The starting design is a nanobody against a nucleotidyltransferase domain-containing protein from Bacillota. All structures and binding effects here are computed, not measured, and may be mistaken.

Target sequence: MPEASSDSRKNNSKARNTDLGEPISSLVHILSQVSEIERVILFGSRARGDHEERSDIDLAVDAPNMEIAKWDETCLLMAENSKTLLAIDLIWLQRAPNRLVQRIQSEGVIVFERENQSIH

Starting design: QVQLQESGGGLVQAGGSLRLSCAASGRTDGISEIAWFRQTPGKEREFVAAIYWDDGETLYADSVKGRLTISRGNAKNTVSLQMNVLKPDDTAVYYCAAFRDSPYSAWLYWGQGTQVTVSS

This is the structural model for those sequences.
Amino acid sequence: MPEASSDSRKNNSKARNTDLGEPISSLVHILSQVSEIERVILFGSRARGDHEERSDIDLAVDAPNMEIAKWDETCLLMAENSKTLLAIDLIWLQRAPNRLVQRIQSEGVIVFERENQSIH
Amino acid sequence: QVQLQESGGGLVQAGGSLRLSCAASGRTDGISEIAWFRQTPGKEREFVAAIYWDDGETLYADSVKGRLTISRGNAKNTVSLQMNVLKPDDTAVYYCAAFRDSPYSAWLYWGQGTQVTVSS
């Protein structure tokens, strides 16, 4: 899909790609410790680059083999270990409605992807 | 967006009591539980107590059972934490958190915190 956009937000795309630092890096690190998580995707205003300093952190979790009990544990892990007081919205990609998944796919930035062990 | 405001913190002597309050405002329709966490310098944020919105069930960390009581406050969308027989180890910043937990989403909102200091 071409990156063409007809509005002025297209001209601000560079800012959207530069703000993965803290606190997002720390949150992604927490999620990466959960072996069932295959990918973490940043979406919403922070992925689009139109966020404010106090904007929510919207993260989608791609975890096809995760069970609900592990999801609950992951949410608690985030609450106990996060270093931010910013609002966090976690979406379990496999349970999300199709429209939300399509939005995440269209605007999201993969911020963690688990490497499969190579058979080489 | 959900905004949370804590109140009631302060200085208290060991063995004393204190009542914290948390008021939620904004888009509160989705709140499934309100919880208290606490943090001392150099340590991870620690779960203290939670109350589930639908049925009023409560949950407590082992370290506070029998001394702390979480309950709904008198005003709509408020929660109180009654803290009795306080110990110096209870000294911390206490944070209110609001959670939503649904089949595909968990979001987590934080207050700014209120300091509790228990002197020996």

Residues are numbered sequentially along each chain, without an antibody numbering scheme. The binder's CDR3 loop lies along a target strand, with Y104, A106 and L108 forming backbone-to-backbone hydrogen bonds to target W92, L90 and I88, respectively. The framework also takes part: binder E44 forms a salt bridge with target K83, and binder Y95 and W110 rest against target L85.

## Candidate 1

What does A106G do to the starting design?

Result: The modelled interaction gets weaker. Binder A106 sits against target C75, and with glycine the model cannot place the binder reliably. Losing the methyl group may remove packing and loosen the backbone that pairs with target L90.

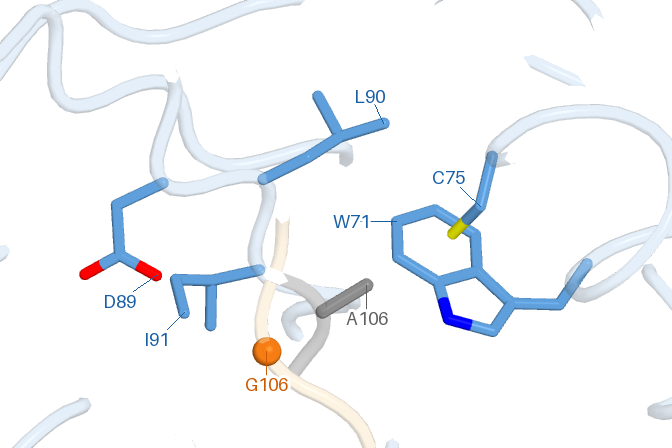
A106G near target C75 and L90, with the old side chain in gray, the new residue in orange and target residues in blue. Each close-up shows one of several predicted models, with close polar atoms joined by dashes; the text follows the consensus of the predictions, so the two can differ.

## Candidate 2

How does the design respond to L108E?

Result: It is less likely to bind, by the model. Binder L108 contacts target A79, while the variant has no dependable pose. A charged glutamate probably suits this nonpolar spot poorly.

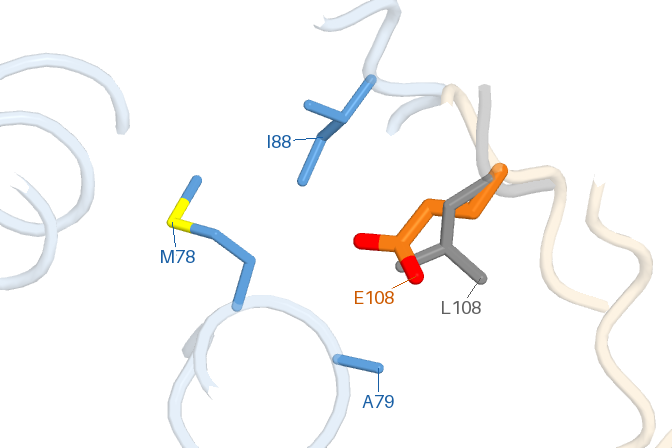
L108E laid onto the earlier pose, beside target M78, A79 and I88.

## Candidate 3

What follows from P103N+Y104V+L108V+Y109W?

Result: Predicted binding weakens, so the starting design stays. Binder Y104 had covered target I91, R95, A96, P97 and L100, a span that valine is probably too short to match. With four mutations and an uncertain pose, however, no single cause can be assigned.

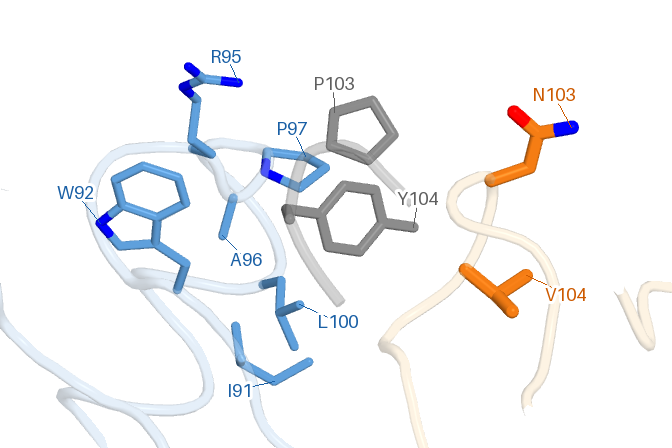
Y104V and P103N laid onto the earlier pose, near target W92, R95 and P97.

## Candidate 4

What happens with D101H, earlier in CDR3?

Result: The modelled interaction gets stronger, and the mutation is kept. Binder D101 has no stable contact, whereas histidine grazes W71, D72 and C75 on a target helix. Removing a negative charge near target D72 may matter as much as these light contacts.

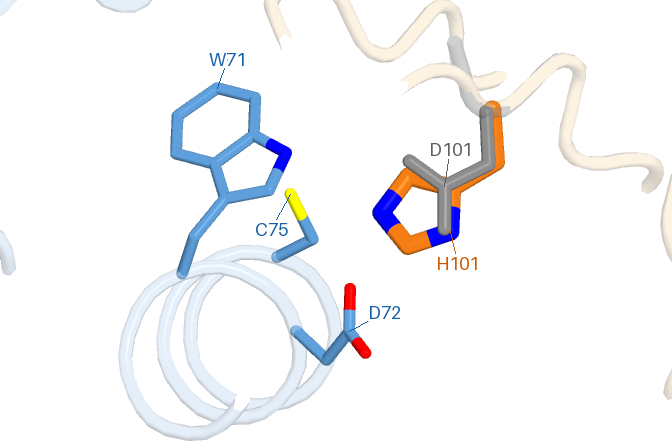
D101H beside target W71, D72 and C75.

## Candidate 5

How does the acidic pair Y104D+S105E fare?

Result: The design is far less likely to bind, by the model. Before the change, binder Y104 lies against target I91 and R95 to P97, and S105 skims the target strand; afterward no clear pose emerges. Losing the ring and adding negative charge near target D89 could both contribute.

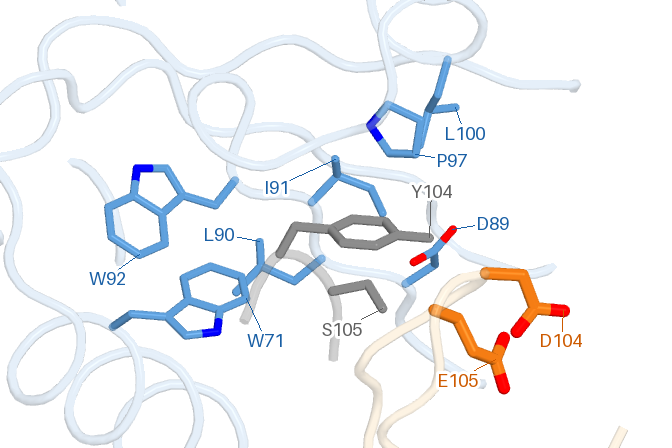
Y104D+S105E laid onto the earlier pose, near target D89, I91 and P97.

## Candidate 6

What does L108I, a swap between isomers, change?

Result: Predicted binding strengthens, and I108 joins H101 in the best design so far. Both isomers contact target A79 and keep the backbone bond to target I88. No new contact explains the gain, though isoleucine's preference for an extended backbone may help.

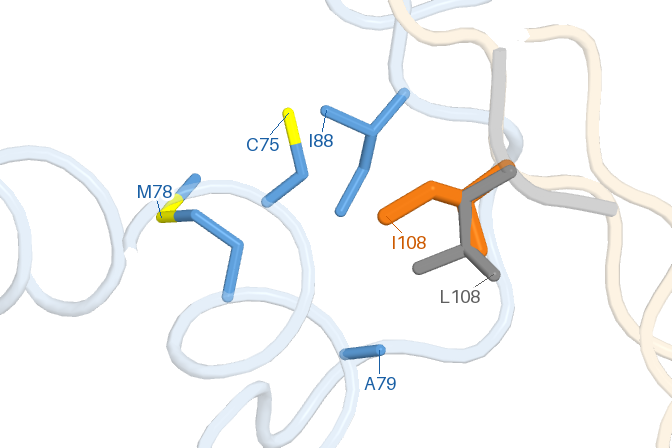
L108I among target M78, A79 and I88.

## Candidate 7

Where does H101F+Y104Q+S105Y+I108N lead?

Result: The modelled interaction gets much weaker, and the binder's placement becomes uncertain. Polar amides replace binder Y104 and I108, which had packed around target P97 and A79. Lost nonpolar contact is a plausible cause, but the four effects cannot be separated.

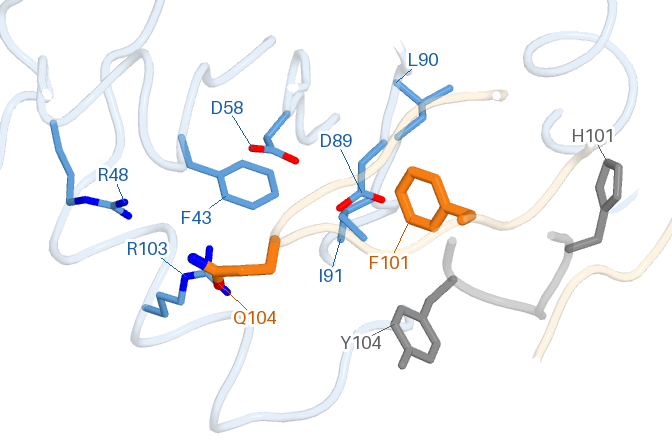
Y104Q and H101F laid onto the earlier pose, with target F43, R48, D89 and I91.

## Candidate 8

What does S105Y do alone?

Result: Binding becomes less likely, by the model. Binder S105 only brushes target W71, L90 and I91, while tyrosine packs against I91. The contacts do not explain the decline, but they show that added packing need not help.

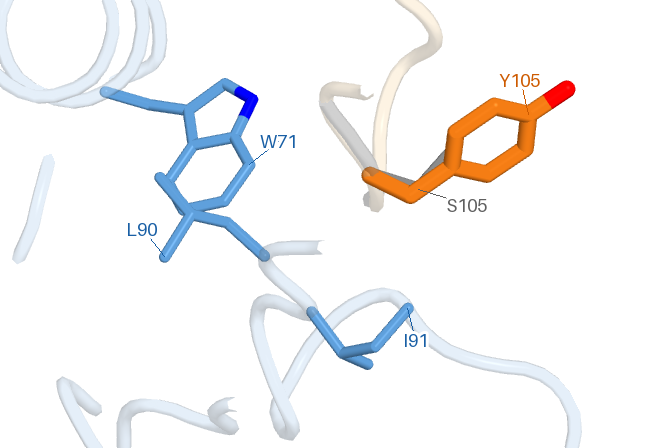
S105Y beside target W71, L90 and I91.

## Candidate 9

What is the effect of P103D+A106F?

Result: The modelled interaction gets stronger, and both mutations carry forward. Binder D103 settles against target R95, which proline only grazed, bringing opposite charges together. Binder F106 keeps alanine's contacts and also reaches the aromatic target W71.

Binder R45, H101 and S102 gain hydrogen bonds to target S82, D72 and W71, respectively. Meanwhile binder Y104 loses its packing with target I91 and L100, and binder W107 loses a hydrogen bond to target D89. Either mutation, or both, could drive the net gain.

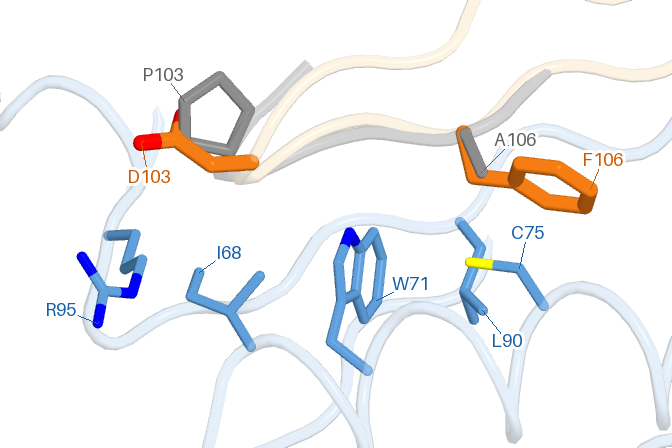
P103D+A106F with target W71, C75 and R95.

## Candidate 10

How does D103L compare?

Result: The model predicts weaker binding. Leucine makes only glancing contact with target I68, W71, W92 and R95, where aspartate sat firmly against R95. This suggests that the arginine prefers an acidic partner to a hydrophobic one.

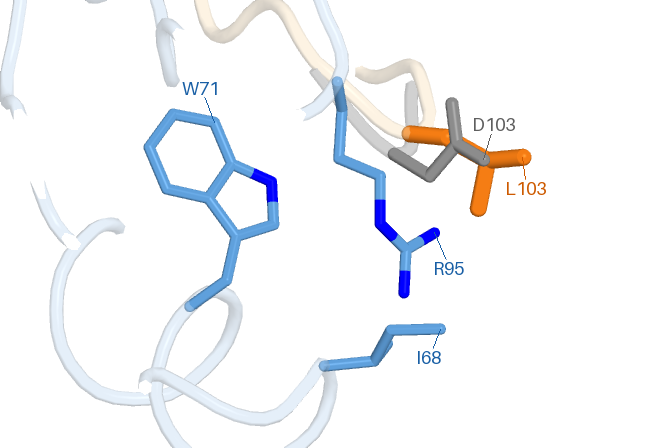
D103L near target I68, W71 and R95.

## Candidate 11

What comes of H101N+S105F?

Result: This candidate is less likely to bind, by the model. Binder N101 hydrogen-bonds to target W71 and D72 but lacks histidine's packing against D72. Binder F105 leans on target I91, as tyrosine did, so a ring here may again be costly, although neither mutation is isolated.

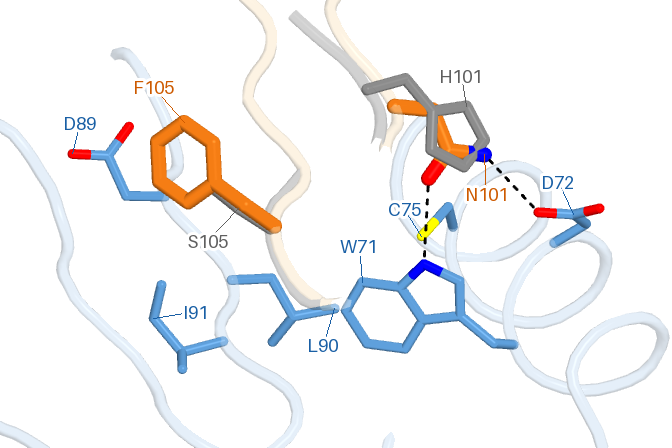
H101N+S105F near target W71, D72 and I91.

## Candidate 12

What does the added methyl group of S102T do?

Result: The modelled interaction stays about the same, and serine remains in the best design so far. Both residues make a backbone hydrogen bond with target W71. Binder H101 gains contact with target C75, while binder R45 loses its bond to target S82.

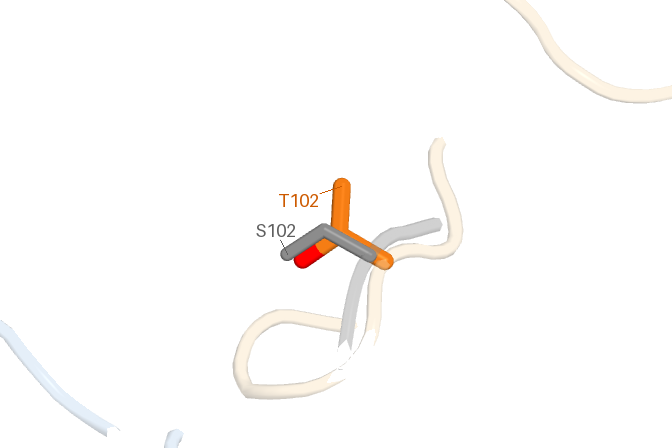
S102T, with no target residue close enough to draw.

## Candidate 13

How does H101K+Y104W+S105F+I108M turn out?

Result: Predicted binding is much weaker, with no reliable pose. The mutations replace the binder's partners for target D72, P97 and A79 all at once. Although binder position 104 stays aromatic and 108 hydrophobic, their new shapes may fit poorly, and K101 or F105 could equally be responsible.

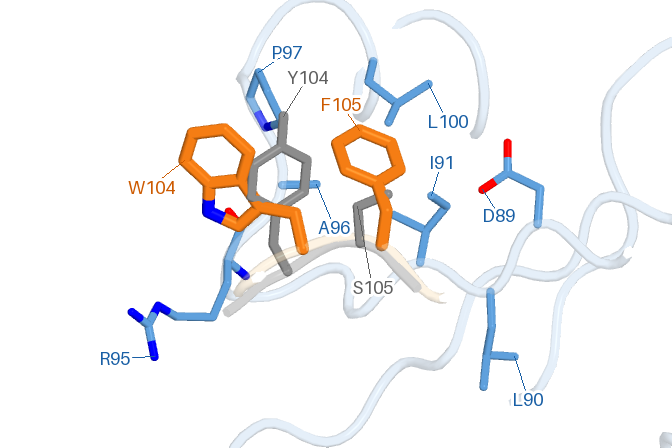
Y104W and S105F near target I91, R95 and P97.

## Candidate 14

What about D29F, in CDR1?

Result: The design is about as likely to bind as before, by the model, and the mutation is not adopted here. Neither residue makes lasting contact with the target, which fits the lack of effect.

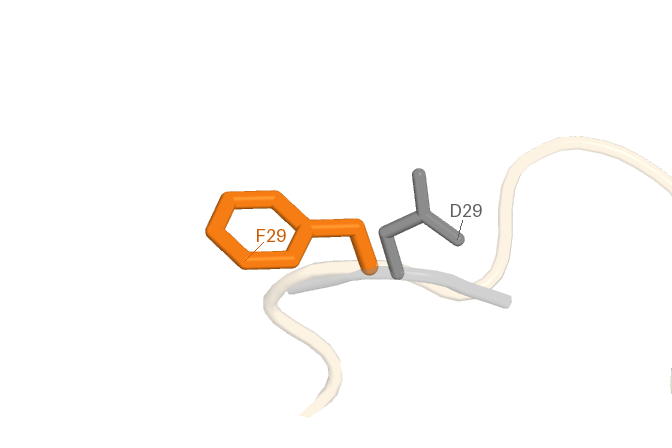
D29F, with no target residue near enough to show.

## Candidate 15

What happens with S102Q?

Result: The modelled interaction gets weaker. The backbone bond with target W71 survives, but neighboring binder D103 loses its packing against target R95. Since threonine is tolerated, glutamine's greater length may disturb the loop.

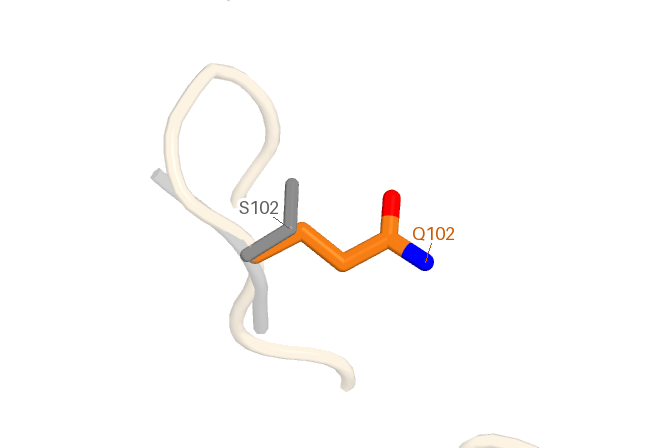
S102Q, with no target residue within drawing range.

## Candidate 16

How does D29F+I34M+S102T+W107S fare?

Result: It is more likely to bind, by the model, and becomes the best design so far. Binder W107 had packed against target A87 and D89 and hydrogen-bonded to target D56; the small serine hydrogen-bonds to D89 instead. Binder H101 and Y109 gain packing with target C75 and A87, while binder R45 and W110 lose contacts with target S82 and A79.

Binder positions 29 and 34 make no steady contact. D29F and S102T were each neutral alone, which points toward W107S, I34M or a combined effect.

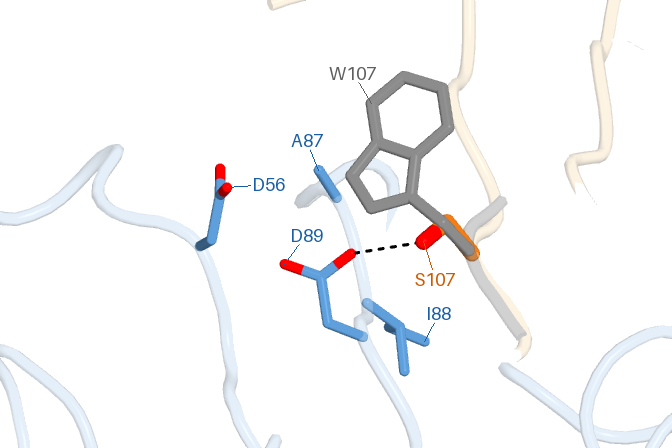
W107S with target D56, A87 and D89.

## Candidate 17

What does Y109K change?

Result: Predicted binding holds about level, and tyrosine stays. Lysine only skims target A87, where the ring had rested, and binder S107 trades its hydrogen bond to target D89 for packing. The ring therefore seems dispensable.

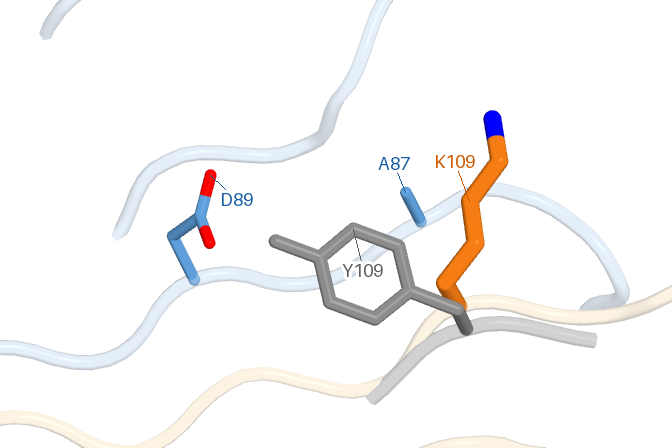
Y109K beside target A87 and D89.

## Candidate 18

What follows from Y104E+F106N?

Result: The modelled interaction gets far weaker. Binder E104 contacts target P97 and L100 but loses tyrosine's backbone bond to W92 and its packing against R95 and A96. Binder N106 keeps phenylalanine's partners with a smaller, polar surface, and binder H101 loses hold of target D72 and C75. Both mutations may loosen the loop's fit.

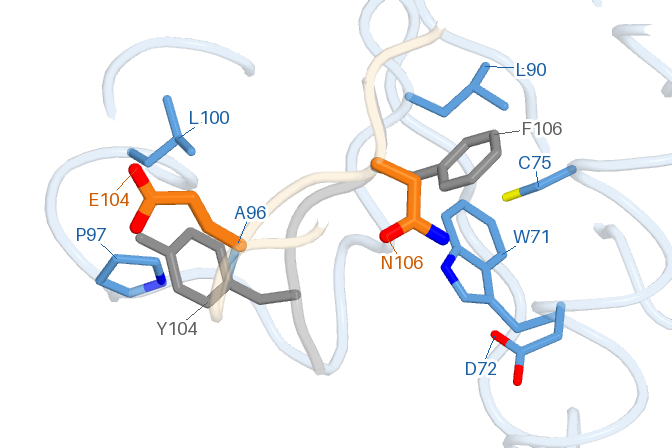
Y104E+F106N near target W71, C75 and P97, with the old binder laid onto the new pose.

## What the predictions favor

The best design overall is candidate 16, which carries D29F+I34M+D101H+S102T+P103D+A106F+W107S+L108I. By the model, it is far more likely to bind than the start, and its interface is predicted with confidence.

Final design: QVQLQESGGGLVQAGGSLRLSCAASGRTFGISEMAWFRQTPGKEREFVAAIYWDDGETLYADSVKGRLTISRGNAKNTVSLQMNVLKPDDTAVYYCAAFRHTDYSFSIYWGQGTQVTVSS

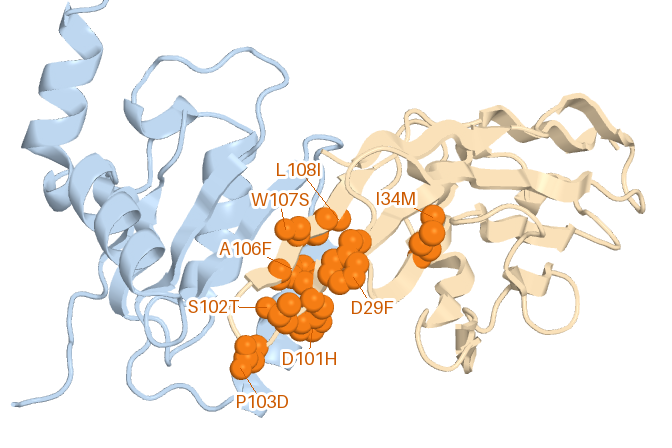
The final complex, with the target in pale blue, the binder in pale orange and side chains that differ from the start as orange spheres.

The predictions favor a CDR3 that pairs its backbone with target W92, L90 and I88 through binder positions 104, 106 and 108. The preferred side chains are tyrosine at 104 against target R95 to P97, a nonpolar group such as phenylalanine at 106 against target W71 and C75, and isoleucine at 108 against target A79.

Around this core, they favor histidine at 101 beside target D72, aspartate at 103 in a salt bridge with target R95, and small polar residues at 102 and 105. Serine at 107 is compatible with target D89, and binder positions 29 and 109 tolerate the changes tried. Framework contacts with target K83, T84 and L85 are present in both the starting and final designs.

The model disfavors glycine at binder position 106, glutamate at 108, leucine at 103, glutamine at 102 and a large ring at 105. Replacing Y104 also looks risky: every candidate that does so has weaker predicted binding, though each carries other mutations too.